# Nanobody swaps against an Erwiniaceae DUF3606 protein

A helix-borne tryptophan is the landmark of this site on a DUF3606 domain-containing protein from Erwiniaceae. Beside the helices runs a long loop rich in charged residues. The structures and binding outcomes described here were all computed, and none was checked by experiment.

Target sequence: MKNPIQRRSPDDLSQVEIREQWQITYWTQELRTTQERLTRAIRERGPTTEQVRDWLEQNPPPRRPTQTSNGIKG

Starting nanobody (VHH): EVQLVESGGGLVQAGGFLRLSCELRGSTSGLFALAWFRQAPGKEREFVAGMGVRAYYAEFVKGRFTISRDNAKSTVYLQMSSLKPEDTAIYFCARLKRGYDWSDPSDYDYWGRGTQVTVSS

Folding the sequences together gives this model.
């Protein structure tokens, strides 16, 4: 069962915008992280997807997440 | 107007290689998620691979195909290797409009015309 409003895909995957709940849901799932870590990455590095991914890679969480993937980069 | 233009299909022997391309043309002011589907005669269209921020693959791919993106060209590629006769199909490129479940064709708003891939034994 789908909720169209909550399952939207961003129009621009080069920017991490988390102003609405559907955006937060999208980016936390896609980058396998939390809203808090996304907020920190944007604040400390910048809002582009590359900047956020770079921050997340250089600042791993204290415990090992299950989503460590070797093939994420394009 | 938005268009998806596939290329790279053809006839290849089993075990061979092909590289499919999908170019997104038209009003493209952002970076969109794109996917490959395939449809064999008498079968339903099925998800093959998708490129959002990261790559996603259907289980039957089993590492044989690799999806990649060239953002400067608004183009997504499907590098196919170890091709089998079962891979024979029309391959379609599609743009994801909504959702996180790549496999549902109703979540895509634009489709290309497709490119034929035929794998002979």
């Amino acid at each position: 069962m789908k909720n169209p409003i909550q399952r939207r895909s961003p129009d621009d995957l080069s920017q991490v915008e988390i102003r609405e709940q559907w955006q937060i849901t999208y980016w936390t799932q896609e980058l396998r992280t939390t809203q808090e870590r996304l907020t920190r990455a944007i604040r400390e590095r910048g809002p582009t997807t590359e900047q956020v991914r770079d921050w997340l890679e250089q600042n791993p969480p204290p415990r090992r997440p299950t989503q460590t993937s070797n093939g994420i980069k394009g | 107007e938005v268009q998806l233009v596939e290329s790279g299909g053809g006839l290849v022997q089993a075990g061979g290689f092909l590289r499919l391309s999908c170019e997104l043309r038209g009003s493209t002011s952002g970076l969109f998620a794109l996917a490959w589907f395939r449809q064999a005669p008498g079968k339903e269209r099925e998800f093959v691979a998708g490129m959002g921020v990261r790559a996603y693959y259907a289980e039957f791919v089993k590492g044989r195909f690799t999806i990649s993106r060239d953002n400067a060209k608004s183009t997504v590629y499907l590098q196919m290797s170890s091709l089998k006769p079962e891979d024979t199909a029309i391959y379609f490129c599609a743009r994801l409009k909504r959702g996180y479940d790549w496999s549902d064709p109703s979540d895509y708003d634009y489709w290309g015309r497709g490119t034929q891939v035929t794998v002979s034994s």

Numbering is sequential along each chain, not by an antibody scheme. At the start, the binder's CDR1 and CDR3 lay along the target loop, while CDR2 reached the helices around target W27. Each trial was made from, and compared with, the best design so far, called the parent.

## Trial 1: R98Y

Binder R98, in CDR3, only grazed target R7, R8 and S9. With tyrosine there, binding was expected to decrease relative to the parent. The variant could not be placed reliably, and such faint original contacts did not explain the loss.

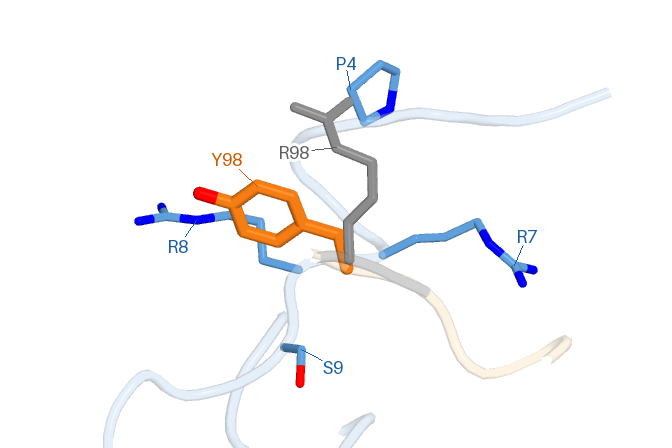
R98Y laid onto the parent's pose near target R7, R8 and S9, with the old side chain gray, the new one orange and target residues blue. Throughout, dashed lines are the polar contacts of just the one model drawn; the description keeps to bonds found in a majority of the models.

## Trial 2: G52A

Binder G52, in CDR2, lightly brushed target L13. Swapped into the parent, alanine boosted predicted binding and was kept. A52 made only faint contact with target L13, Y26 and E30, while binder R54 now rested against target R32. The methyl group may have filled a small gap or steadied CDR2.

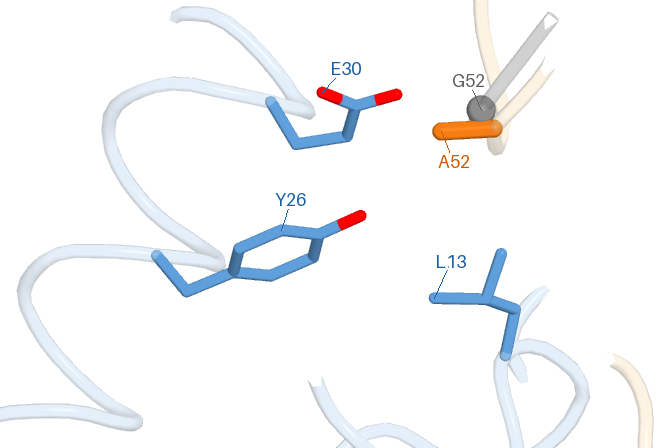
G52A beside target L13, Y26 and E30.

## Trial 3: V53E

Binder V53, in CDR2, nestled among target W27, E30, L31, T49 and R53, its backbone hydrogen-bonded to E30. The glutamate variant was predicted to be a far worse binder than the parent. No dependable pose emerged. Burying a charge in this partly hydrophobic pocket was probably costly.

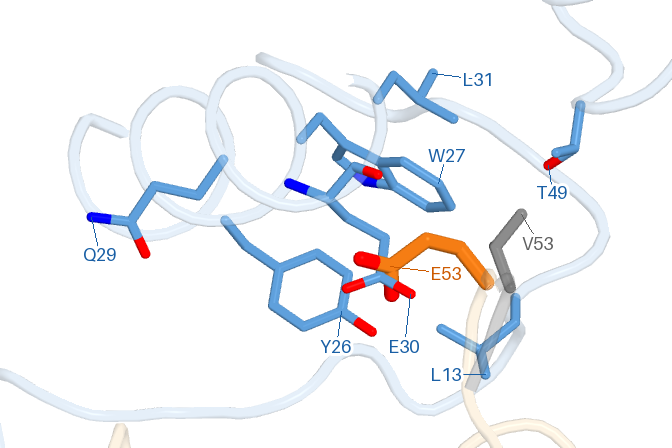
V53E laid onto the parent's pose among target W27, E30, L31 and T49.

## Trial 4: R54L

Binder R54, in CDR2, hydrogen-bonded with target E30 and lay against target R32 despite their like charges. For predicted binding, leucine was detrimental. L54 kept the packing and its own backbone bond to target E30, but lost the bond to that residue's backbone. This bond may have been worth more than relief from repulsion.

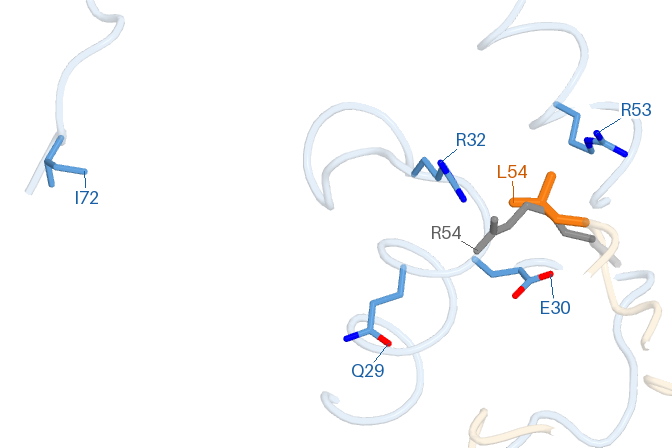
R54L beside target Q29, E30 and R32.

## Trial 5: G99Q

Binder G99, in CDR3, shared a backbone hydrogen bond with target R7. With glutamine in its place, binding was expected to increase, and this variant became the parent.

Q99 itself only skimmed target Q6, R7 and R8. The backbone bond with target S9 passed from binder K97 to R98, which also neared the like-charged target R8. Binder R54 gained packing against target E30, while binder F32 lost its packing against target D11. The benefit may have come from this wider rearrangement.

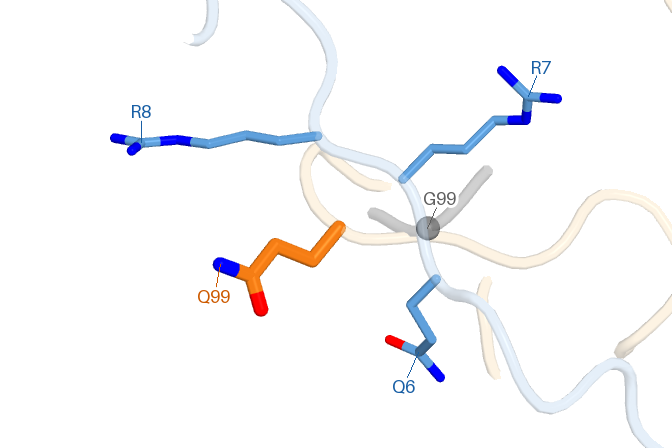
G99Q near target Q6, R7 and R8, with the old binder laid onto the new pose.

## Trial 6: L31P

Binder L31, in CDR1, leaned on target L13 and S14, and its backbone hydrogen-bonded to target D12 and L13. Swapping in proline severely impaired modelled binding, leaving no trustworthy pose. Proline lacks an amide hydrogen and restricts the backbone, so it probably disrupted the pairing with the target loop.

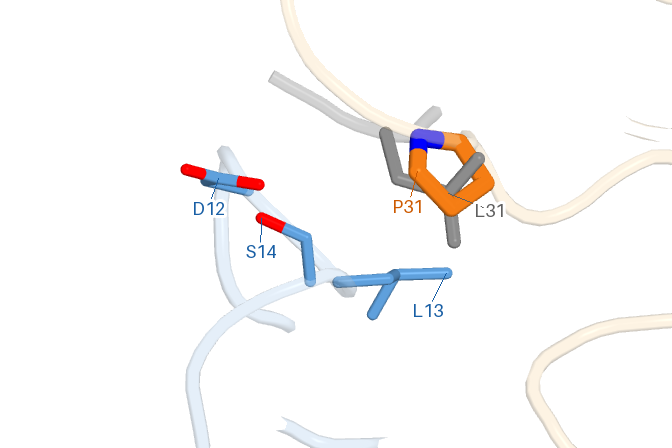
L31P beside target D12, L13 and S14.

## Trial 7: D107Y

Binder D107, in CDR3, had no lasting contact with the target. The tyrosine variant was computed to be a worse binder than the parent. Y107 hydrogen-bonded to target K2, and binder F32 regained its contact with target D11. However, binder R98 lost its backbone bond with target S9 and its salt bridge with D11, and binder R54 stopped packing against target E30. The losses apparently outweighed the gains.

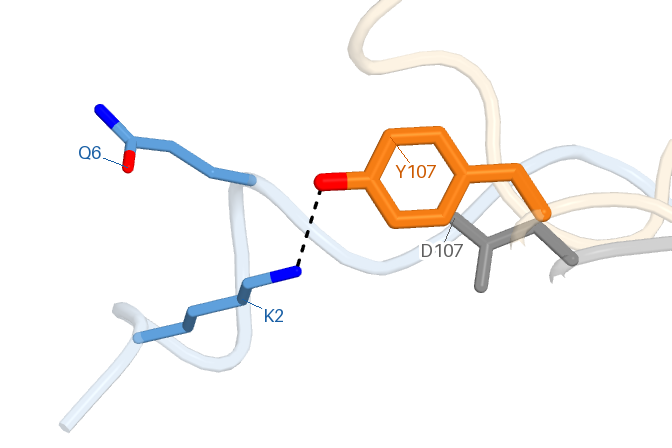
D107Y near target K2 and Q6.

## Trial 8: R98Y and D107Y

Binder R98 sat near target R8, paired backbones with S9 and formed a salt bridge with D11, while binder D107 still had no steady partner. For predicted binding, the two tyrosines together were beneficial, and both were carried forward.

Y98 lay against target R8, and Y107 made no consistent contact. Binder K97 and Q99 gained backbone bonds with target S9 and R7, respectively, and binder F32 met target D11 again. Binder Y100 lost contacts along target R7 to S9. Removing a positive charge beside target R8 may have helped, but neither swap could take the credit. Each had lowered predicted binding alone, although R98Y was tried in an earlier parent.

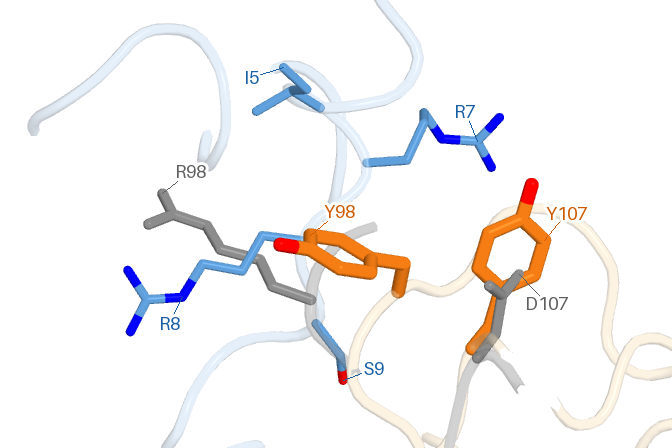
R98Y and D107Y with target I5, R7, R8 and S9, the old binder laid onto the new pose.

## Trial 9: G30Y

Binder G30, in CDR1, just reached target D11 and D12. Once it became tyrosine, binding was expected to fall below the parent's. Y30 packed against both aspartates, and binder Y100 picked up target K2. The added contacts did not account for the decline, though CDR1 may have needed glycine's flexibility.

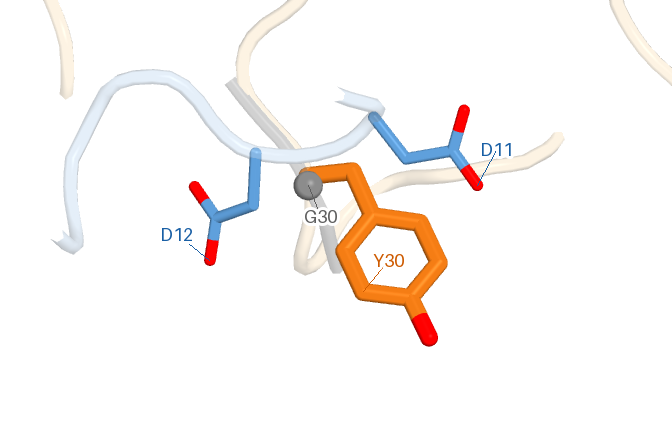
G30Y beside target D11 and D12.

## Trial 10: A33Y

Binder A33, in CDR1, made glancing contact with target S9 and L13. Swapped into the parent, tyrosine sharply impaired predicted binding. No convincing pose was found, probably because the ring was too large for the space.

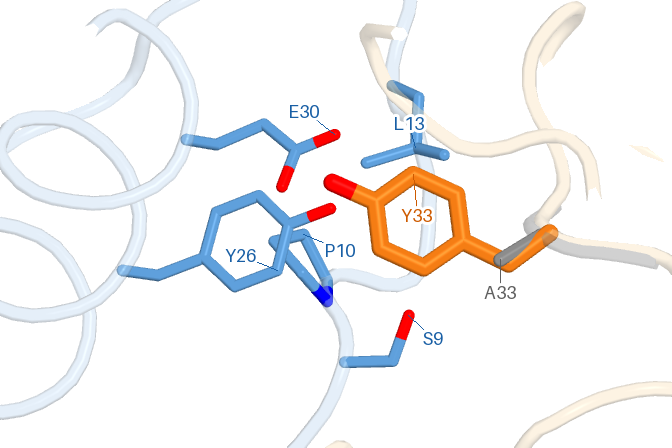
A33Y laid onto the parent's pose near target S9, P10, L13 and Y26.

## Trial 11: F32L

Binder F32, in CDR1, rested on target D11. The leucine variant was predicted to bind worse than the parent. L32 still touched target D11, and binder R95 gained a salt bridge to it, so the contacts left the drop unexplained.

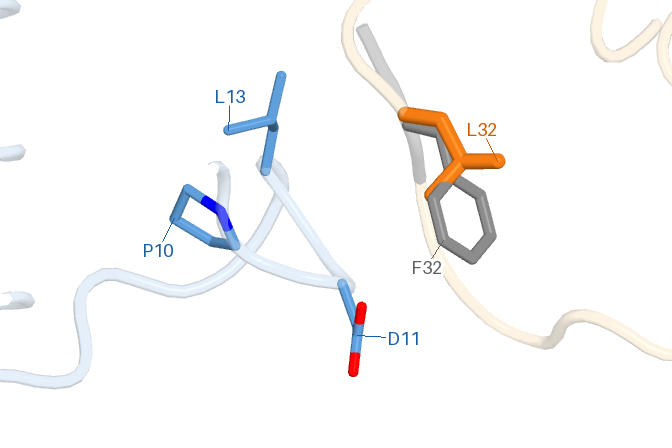
F32L beside target P10, D11 and L13.

## Trial 12: F32Y

This swap added a hydroxyl to binder F32, the ring lying against target D11. For modelled binding it was roughly neutral, and the parent stayed. Y32 kept that contact, and binder Y100 reached target K2. The hydroxyl seemingly found no partner on the target.

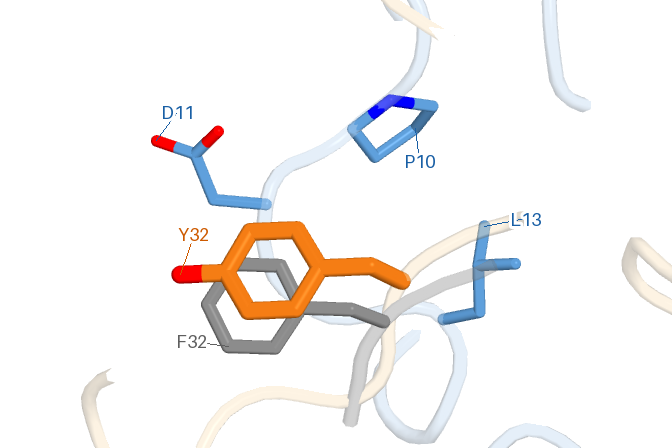
F32Y beside target P10, D11 and L13.

## Trial 13: L31I

Binder L31 still held target D12 and L13 through its backbone and pressed against L13 and S14. With isoleucine, binding was expected to stay about level, and leucine was retained. I31 reproduced all those contacts, suggesting that a similar hydrophobic residue sufficed if the backbone could still pair.

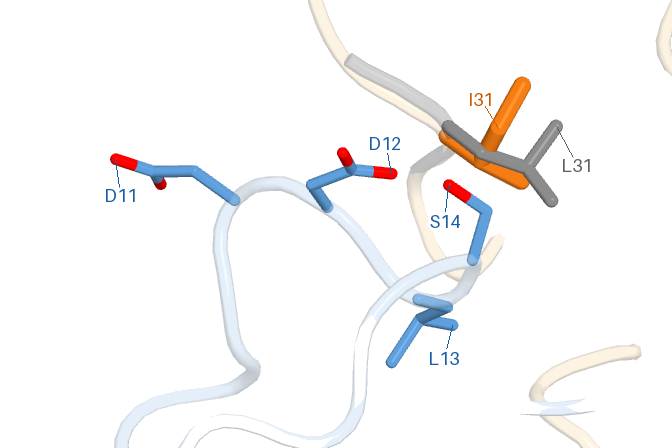
L31I beside target D12, L13 and S14.

## Trial 14: F32R

Binder F32 offered target D11 only an uncharged ring. Swapped into the parent, arginine boosted predicted binding and was kept. The new arginine preserved the packing, formed a salt bridge with target D11 and hydrogen-bonded to the backbone of target P10. Binder S29 and G30 also engaged target D11, and binder L96 settled against target S9. Charge complementarity likely supplied what leucine and tyrosine could not.

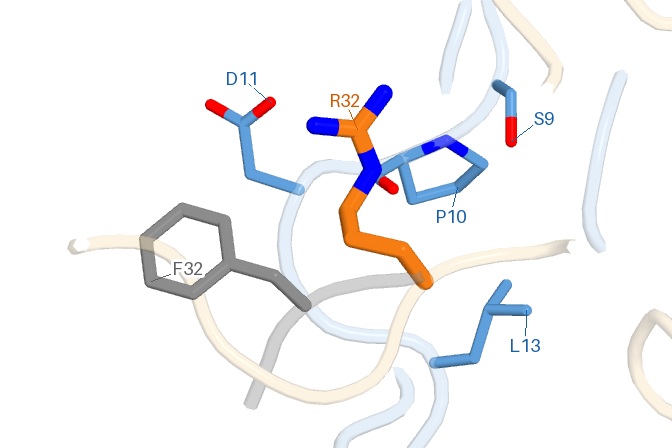
F32R beside target S9, P10, D11 and L13.

## Trial 15: V53Y

Binder V53 sat against target W27, E30, T49 and R53, with its backbone bond to E30. The tyrosine variant was modelled as a worse binder than the parent. Y53 reached target L31 but lost target R53 and the backbone bond. Binder R54 lost its own backbone bond to target E30, and binder Y56 lost its packing there. The larger ring probably pushed CDR2 out of position.

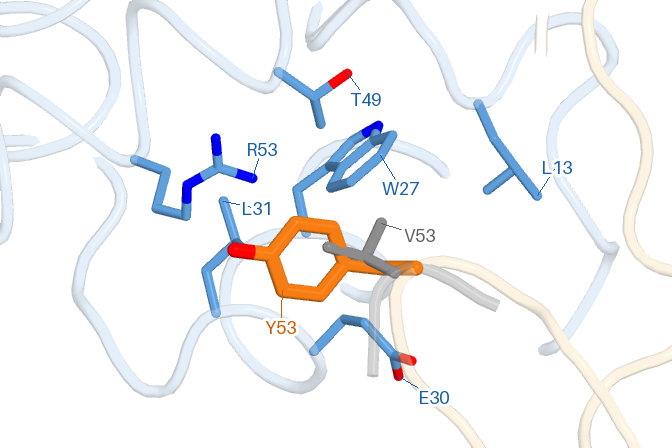
V53Y among target W27, E30, L31, T49 and R53.

## Trial 16: V53K

Lysine replaced binder V53 in the same pocket of target W27, E30, T49 and R53. For predicted binding, the swap was strongly detrimental, and the variant had no reliable placement. Taken with glutamate, this suggested that the pocket tolerated neither sign of charge.

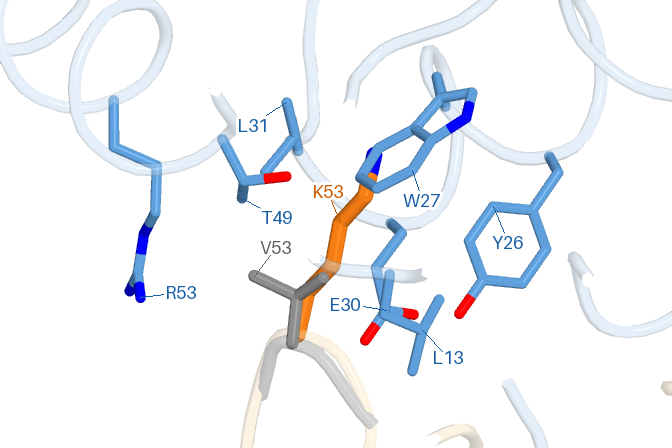
V53K laid onto the parent's pose among target W27, E30, T49 and R53.

## What this target wants from a binder

The best design came from trial 14 and carried F32R, G52A, R98Y, G99Q and D107Y. It was predicted to bind far better than the start, with a confidently modelled interface.

Final sequence: EVQLVESGGGLVQAGGFLRLSCELRGSTSGLRALAWFRQAPGKEREFVAGMAVRAYYAEFVKGRFTISRDNAKSTVYLQMSSLKPEDTAIYFCARLKYQYDWSDPSYYDYWGRGTQVTVSS

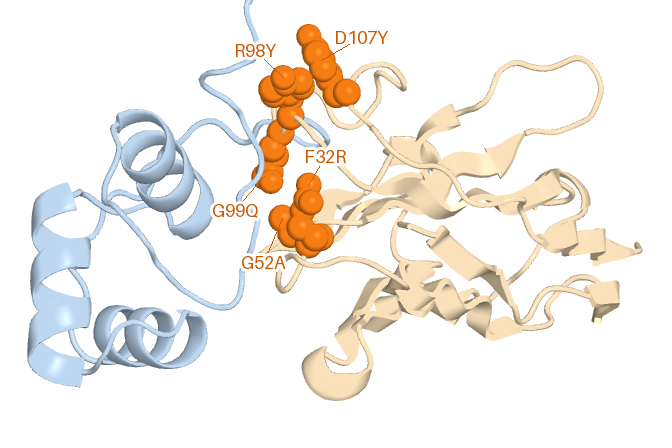
The whole final complex, with the target pale blue, the binder pale orange and side chains that differ from the start as orange spheres.

In CDR1, the predictions favored arginine at binder position 32, facing target D11, and leucine or isoleucine at binder position 31, with its backbone free to bond to target D12 and L13. In CDR2, they favored alanine at 52, a compact hydrophobic valine at 53 against target W27, and binder R54 bonded to target E30. Binder Y56 also held E30 but was never varied.

In CDR3, they favored glutamine at 99 and tyrosines introduced together at 98 and 107. In the final model, binder K97 and Q99 paired backbones with target S9 and R7, and Q99 also hydrogen-bonded to target Y26 and E30. Binder Y98 covered target I5, R7 and R8, while binder Y107 met target P4.

On the binder, the predictions weighed most heavily against charge at 53, proline at 31 and a bulky ring at 33. They also disfavored tyrosine at 30 or 53 and leucine at 32 or 54.